The target was a cupin domain-containing protein from Bacillales.

Target sequence: MNFPIEQVFSLSAAIAYRHNQIKSTVLISENNTNIVMYAMDSEESISSESSPNRKMVFVLDGSLNITINQTSYALHIGDSFVIDKNTQHAIEALERCKFVQINYNNKEI

Starting minibinder sequence: MREVFRALLRLVIKAFPDYPEVELGTRKLPDGDYKLVFFFFANNSDKPAEYELIVSPEEARALLEDPEFIRRIRRAVEAQ

Here is the predicted structure of the unmutated complex.
Amino acid sequence: MNFPIEQVFSLSAAIAYRHNQIKSTVLISENNTNIVMYAMDSEESISSESSPNRKMVFVLDGSLNITINQTSYALHIGDSFVIDKNTQHAIEALERCKFVQINYNNKEI
Amino acid sequence: MREVFRALLRLVIKAFPDYPEVELGTRKLPDGDYKLVFFFFANNSDKPAEYELIVSPEEARALLEDPEFIRRIRRAVEAQ
């Protein structure tokens, strides 16, 4: 995705809600870092399985739940949450919502 | 249904090891069917490949043993 250089812009405005659809866009895709933005309609859910990557979720608009091991964490605009590597989780829209997820590795040794 | 979707996601992840991240979007439809979207994130790509299907609960369970499931996904993903 191409971003304007030396200009203030809205990340939330760069992705639009679609009725009954999950929209995704890749913001950055580098060797060890993947940054994806999602726009979800209400009642949409995204599931992920065990991954060698940690994931930071940051809410841009609306609200969502993250569920891990039957525990749910509610996130609202401006909230962040880090999911550890190798952790099954689900992200569920509580209302239509936009969020960024940053997949990254810790250096291993 | 969560367990079925988890099992489907595991099958797809295993079949597509070249994708660093694979995620499954789900939505329950009013008639009791489910809309599923698999997202395939590649290194150095600005958009994921996507595979979408609508299944009943029974069809979703049948996909766990359907030898054509992965082949259909592979053809669709490779065309993108």

Every structure and binding outcome here came from a computed prediction of the interface, not from measurement.

## Variant 1: Pro20Trp

Pro20Trp, in the binder's first strand, raised predicted affinity and became the current lead. Proline had made no steady contact, whereas tryptophan hydrogen-bonded to target Asn34 and lay against Asn34, Val36 and Asn103. The large ring probably helped by covering surface that proline left unused. Nearby, binder Glu21 traded a hydrogen bond to target Ser51 for a salt bridge with Lys55, and binder Ala42 lost its backbone hydrogen bond to target Ser29.

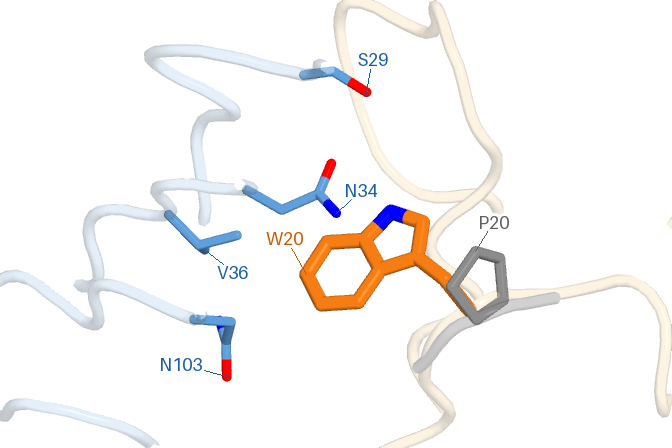
Pro20Trp, with the old side chain in gray, the new one in orange, and target Ser29, Asn34, Val36 and Asn103 in blue. Here and below, any dashes link polar atoms that lie close in one sampled model; the description keeps to bonds found in a majority of the models.

## Variant 2: Asp46Glu

The loop substitution Asp46Glu left computed binding about the same and was not kept. Both residues paired with the backbone of target Val26, a contact that needs no particular side chain. Glutamate lost the aspartate's hydrogen bond to the backbone of target Met1, apparently at little cost.

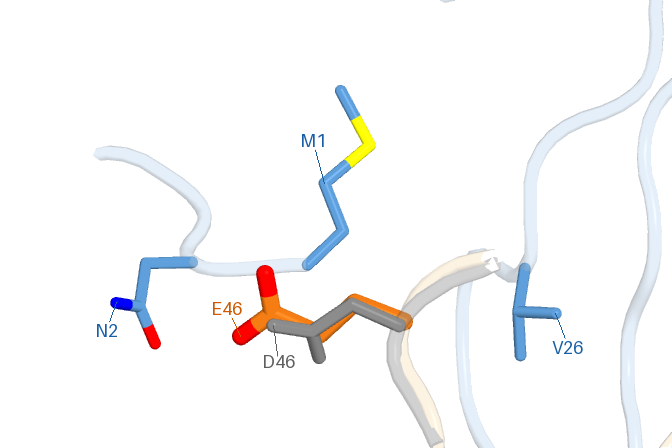
Asp46Glu beside target Met1, Asn2 and Val26.

## Variant 3: Glu21Met + Thr26Ser

With Glu21Met + Thr26Ser, both in the first strand, the modelled interaction got stronger, and this variant became the current lead. Methionine gave up the salt bridge to target Lys55 and only grazed Val36, Gln101 and Asn103. Serine preserved the backbone pairing with target Ser45, while binder Trp20 lost its hydrogen bond to target Asn34. These contacts did not explain the gain, and neither substitution was tested alone.

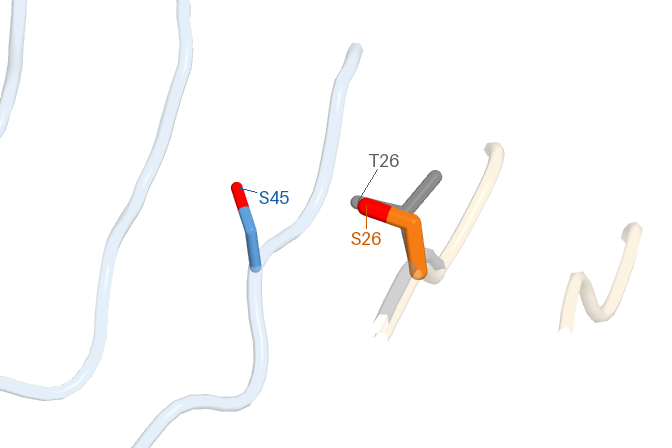
Thr26Ser beside target Ser45.

## Variant 4: Asp46Glu

Tried on the new lead, Asp46Glu again made no appreciable difference to predicted affinity. The loop kept its backbone pairing with target Val26, and the glutamate now rested against target Met1 and made a backbone hydrogen bond to Thr25. The added contacts brought no evident benefit, and aspartate stayed.

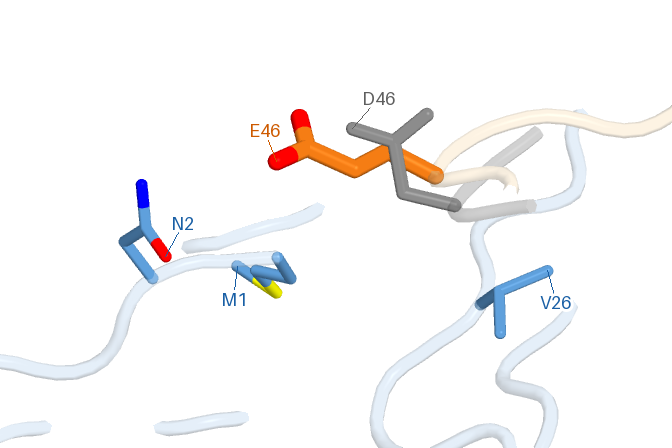
Asp46Glu with target Met1, Asn2 and Val26.

## Variant 5: Leu24Tyr + Gly25Thr

Leu24Tyr + Gly25Thr, adjacent in the first strand, was computed to be strongly unfavorable and was dropped. Tyrosine kept the backbone pairing with target Ser47 and added packing and a hydrogen bond there. Threonine pressed against target Ile22 and bonded to the Ser45 backbone, where glycine had made only light contact.

Although binder Arg6 gained hydrogen bonds, binder Ser26 lost its pairing with target Ser45, Leu9 its packing on target Ser47, and Arg27 its salt bridge with target Asp41. The extra bulk may have disturbed the fit between the paired strands.

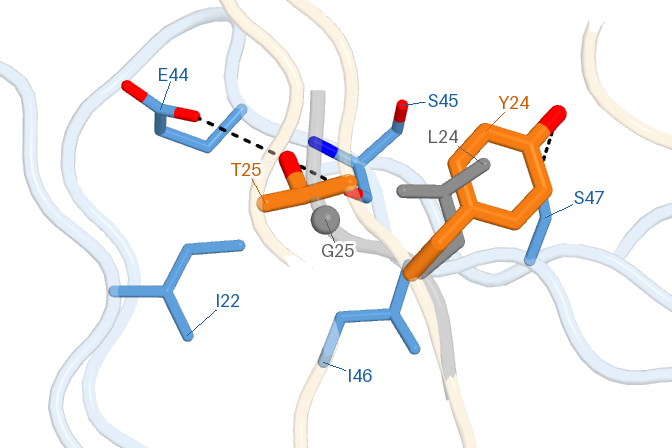
Leu24Tyr + Gly25Thr against target Ile22, Glu44, Ser45, Ile46 and Ser47.

## Variant 6: Ser26Leu + Phe39Glu

Computed binding went down sharply with Ser26Leu + Phe39Glu, in the first and second strands respectively, so the current lead stood. The binder adopted a different pose, with position 26 pairing with the backbone of target Ile22 instead of Ser45. Phenylalanine had covered target Ile22 and Ser24, whereas glutamate formed salt bridges with Arg18 and Lys23. Placing a charge on a packing surface plausibly disfavored the original pose, though the leucine could have contributed.

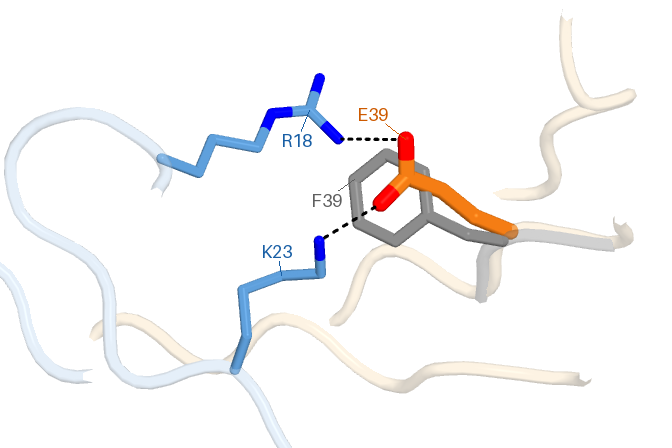
Phe39Glu with target Arg18 and Lys23, the old binder superimposed on the new pose.

## Variant 7: Arg2Lys

Arg2Lys, in the first helix, was computed to be neutral and was not carried forward. Lysine maintained the salt bridge with target Glu92, and binder Arg6 gained a hydrogen bond to target Gln88. Either long, positive side chain seemed able to serve this acidic partner.

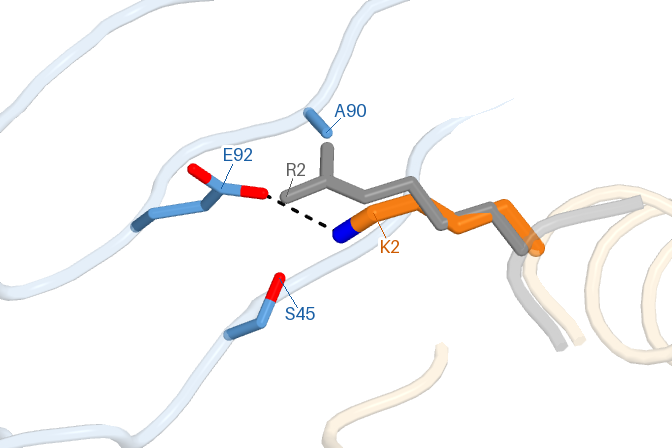
Arg2Lys near target Ser45, Ala90 and Glu92.

## Variant 8: Phe39Ile

Predicted affinity held steady with Phe39Ile in the second strand, leaving the current lead in place. Packing at this position moved from target Ile22 and Ser24 to Tyr38, while binder Phe41 picked up target Ser24. An aromatic ring therefore appeared dispensable at position 39, perhaps because the neighboring hydrophobic side chains could redistribute their contacts.

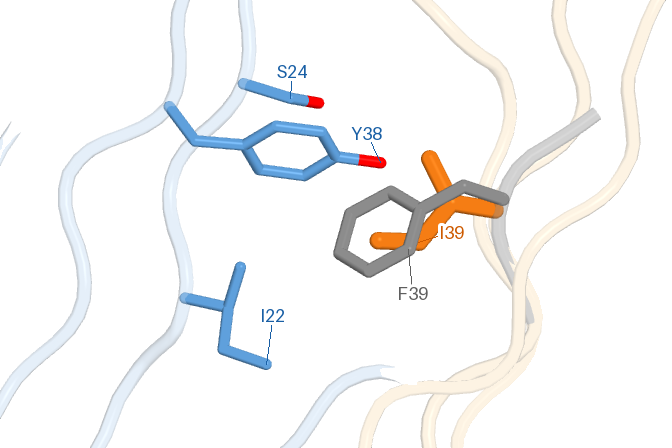
Phe39Ile among target Ile22, Ser24 and Tyr38.

## Variant 9: Ser26Tyr + Ser45Leu

Ser26Tyr + Ser45Leu left the modelled interaction essentially unchanged, and neither was kept. In the first strand, tyrosine retained the backbone pairing with target Ser45 and also leaned on that residue. The binder's own position 45, in a loop, only brushed target Val26 with either side chain. Binder Arg6 and Asn43 gained hydrogen bonds to target Gln88 and Ser29 respectively, possibly offset by the loss of binder Arg27's salt bridge with target Asp41.

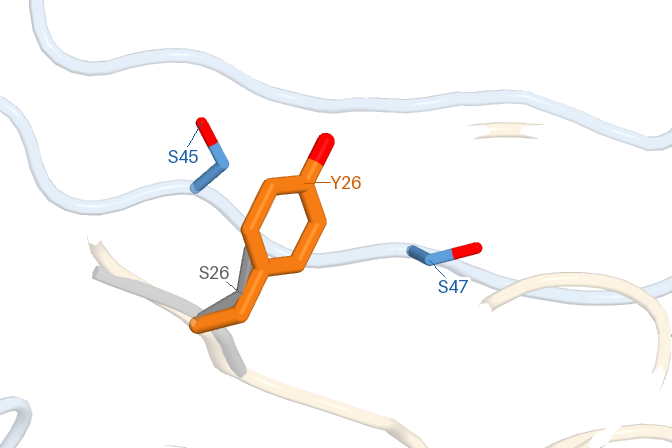
Ser26Tyr beside target Ser45 and Ser47.

## Variant 10: Glu23Val + Asn43Ser

Glu23Val + Asn43Ser gave much lower predicted affinity and was discarded. From the first strand, Glu23 had hydrogen-bonded to target Tyr38, Ser48 and Gln101 and formed a salt bridge with Lys55. Valine, short and nonpolar, retained only the packing against target Ile46. Loop position 43 made marginal contact with target Ser29 before and after, so the lost polar network was the likelier cause.

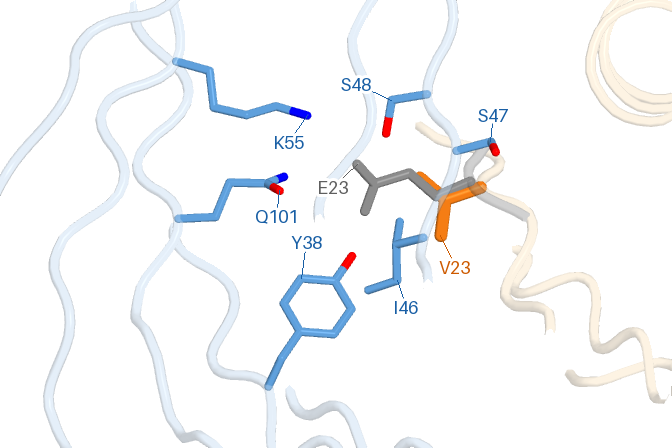
Glu23Val with target Tyr38, Ile46, Ser48, Lys55 and Gln101.

## Variant 11: Arg2Tyr + Gly25Thr

With Arg2Tyr + Gly25Thr, the modelled interaction got far weaker, and the current lead was retained. The binder settled in another pose. Helix position 2 lost its salt bridge with target Glu92 and lay on Ile22 and Ile46, while strand position 25 exchanged glycine's light contacts for a hydrogen bond to target Gln21 and packing on Lys23. Gly25Thr was shared with variant 5, suggesting little room for a branched side chain here, although it was never isolated.

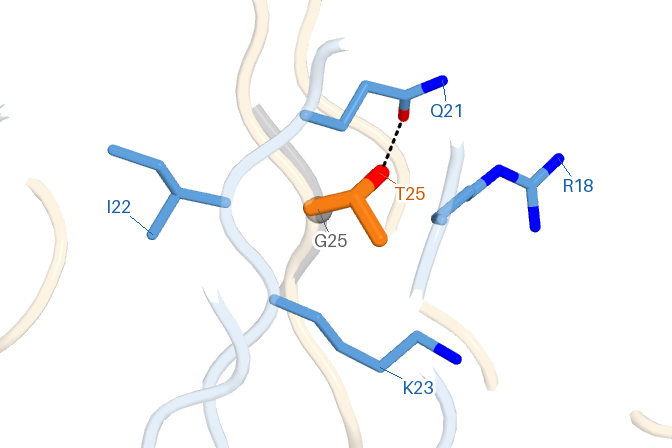
Gly25Thr with target Arg18, Gln21, Ile22 and Lys23, the old binder superimposed on the new pose.

## Variant 12: Arg6Pro + Arg27Lys

Arg6Pro + Arg27Lys sent computed binding steeply down and was not adopted. In the first strand, Arg27 had formed salt bridges with target Asp41 and Glu44 and hydrogen bonds to Asn20 and the Ser42 backbone. Lysine merely skimmed target Asn20 and Gln21, suggesting that charge alone could not replace arginine's broad hydrogen-bonding group. Position 6 had little contact either way, but proline may have distorted the first helix, where binder Arg2 lost its salt bridge with target Glu92.

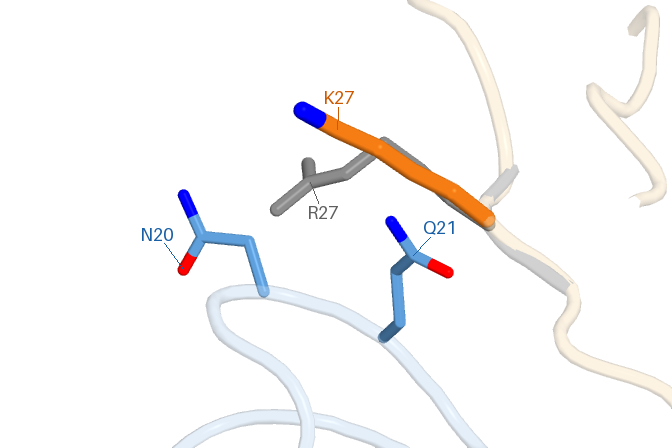
Arg27Lys with target Asn20 and Gln21, the old binder superimposed on the new pose.

## Variant 13: Phe39Met + Lys47Ser

Predicted affinity was higher with Phe39Met + Lys47Ser, which became the current lead. Methionine shifted the second strand's packing from target Ile22 and Ser24 to Tyr38. In the loop, serine gave up lysine's faint contact with target Val26. Binder Arg2 also gained packing on target Thr67, and binder Trp20 on target Val26. Flexible methionine may have let the surfaces settle together, but isoleucine had reached Tyr38 without benefit, and the serine's share remained unknown.

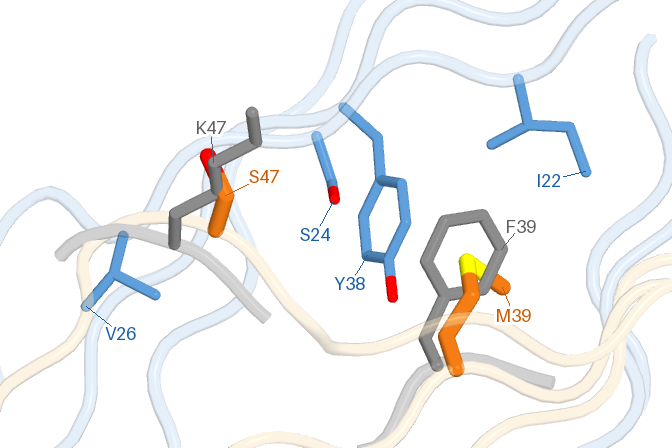
Phe39Met + Lys47Ser with target Ile22, Ser24, Val26 and Tyr38.

## Variant 14: Met21Thr + Met39Leu

The strand substitutions Met21Thr + Met39Leu were computed to be highly unfavorable, so both methionines stayed. Threonine lost the light contacts with target Val36, Tyr38, Gln101 and Asn103, and leucine scarcely reached Tyr38. Binder Arg2, Trp20 and Glu23 also lost some packing, although binder Leu9 and Arg10 gained it on target Glu49. Shorter, branched side chains may have followed this surface less well, but their separate effects were unresolved.

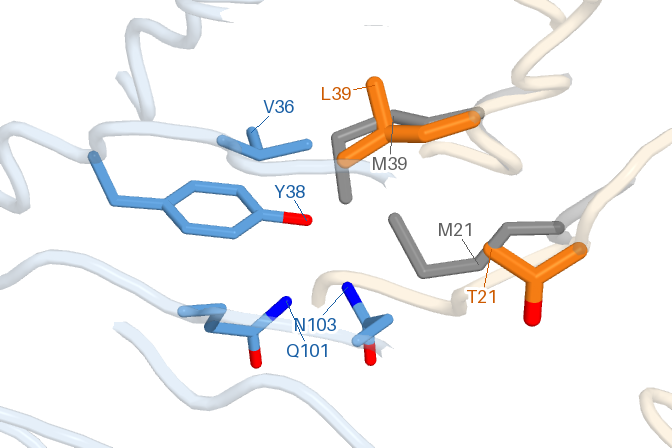
Met21Thr + Met39Leu facing target Val36, Tyr38, Gln101 and Asn103.

## Variant 15: Trp20Glu + Glu23Leu

Trp20Glu + Glu23Leu, in the first strand, greatly weakened the modelled interaction and was dropped. Tryptophan's packing on target Val26, Asn34 and Val36 shrank to a glancing contact with Asn34. Leucine sat against target Tyr38, Ile46 and Ser48 but could not supply glutamate's hydrogen bonds or salt bridge, and binder Met39 lost its packing on target Tyr38. As in variant 10, nonpolar contact seemed a poor replacement at position 23, though the new charge at 20 may also have hurt.

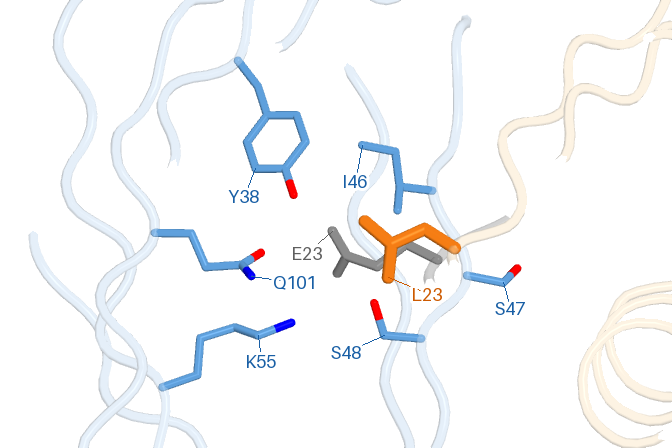
Glu23Leu with target Tyr38, Ile46, Ser48, Lys55 and Gln101.

## Variant 16: Trp20Gln + Ser26Tyr

Computed binding stayed level with Trp20Gln + Ser26Tyr in the first strand, and the current lead was kept. Glutamine lost the packing on target Val26 and Val36 but stayed against Asn34, hydrogen-bonding to it, to Ser29 and to the Glu30 backbone. Tyrosine preserved the pairing with target Ser45 and rested on Ser45 and Ser47, while binder Asn44 gained a backbone hydrogen bond to target Ser29. Together these contacts may have compensated for the missing tryptophan.

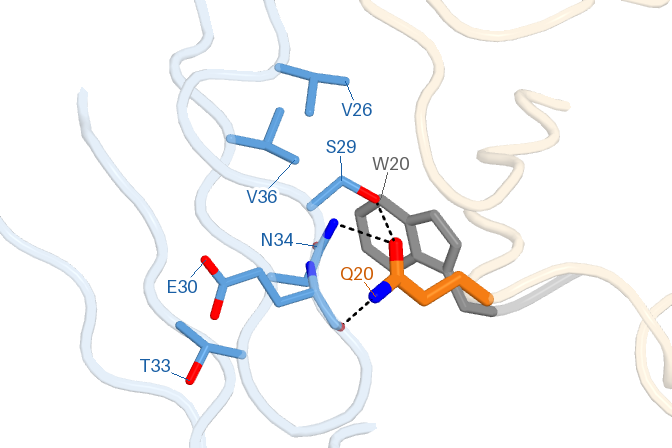
Trp20Gln among target Val26, Ser29, Glu30, Asn34 and Val36.

## The resulting design

The best design was variant 13, carrying Pro20Trp + Glu21Met + Thr26Ser + Phe39Met + Lys47Ser. Its predicted affinity was far higher than the starting design's, and its interface was modelled with confidence.

Final sequence: MREVFRALLRLVIKAFPDYWMVELGSRKLPDGDYKLVFMFFANNSDSPAEYELIVSPEEARALLEDPEFIRRIRRAVEAQ

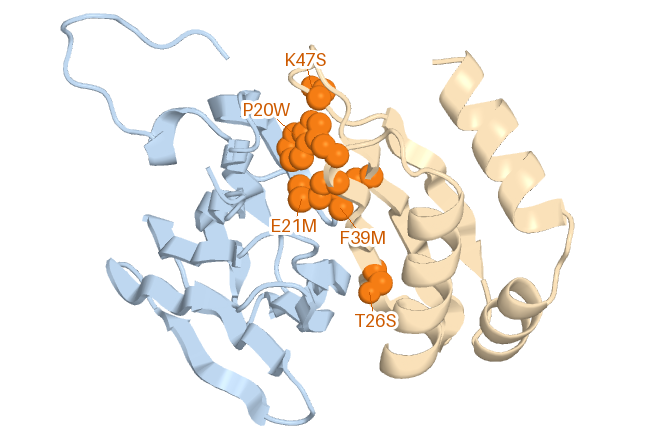
The final complex, with the target in pale blue, the binder in pale orange and the side chains that differ from the start as orange spheres.

## What this target wants

The predictions favored a binder strand paired through the backbone at positions 24 and 26 with target Ser47 and Ser45. Position 26 accepted threonine, serine or tyrosine, while glycine appeared safest at 25. On either side, the favored designs kept binder Glu23 in the polar site formed by target Tyr38, Ser48, Lys55 and Gln101, and binder Arg27 against target Asn20 and Glu44. Arginine or lysine at binder position 2 met target Glu92, and either acidic residue at 46 held the backbone pairing with target Val26.

For packing, the predictions favored binder Trp20 over target Val26, Asn34 and Val36. This was the only gain traced to a single substitution, although glutamine matched it when accompanied by Ser26Tyr. Methionines at binder positions 21 and 39 belonged to the best combination, alongside the unvaried Phe41, and isoleucine could stand in for phenylalanine at 39.

The predictions disfavored variants with a nonpolar residue at binder position 23, threonine at 25, glutamate at 20 or 39, Met21Thr + Met39Leu, or Arg6Pro + Arg27Lys. All of those warnings came from paired substitutions, so they apply most firmly to the combinations tested.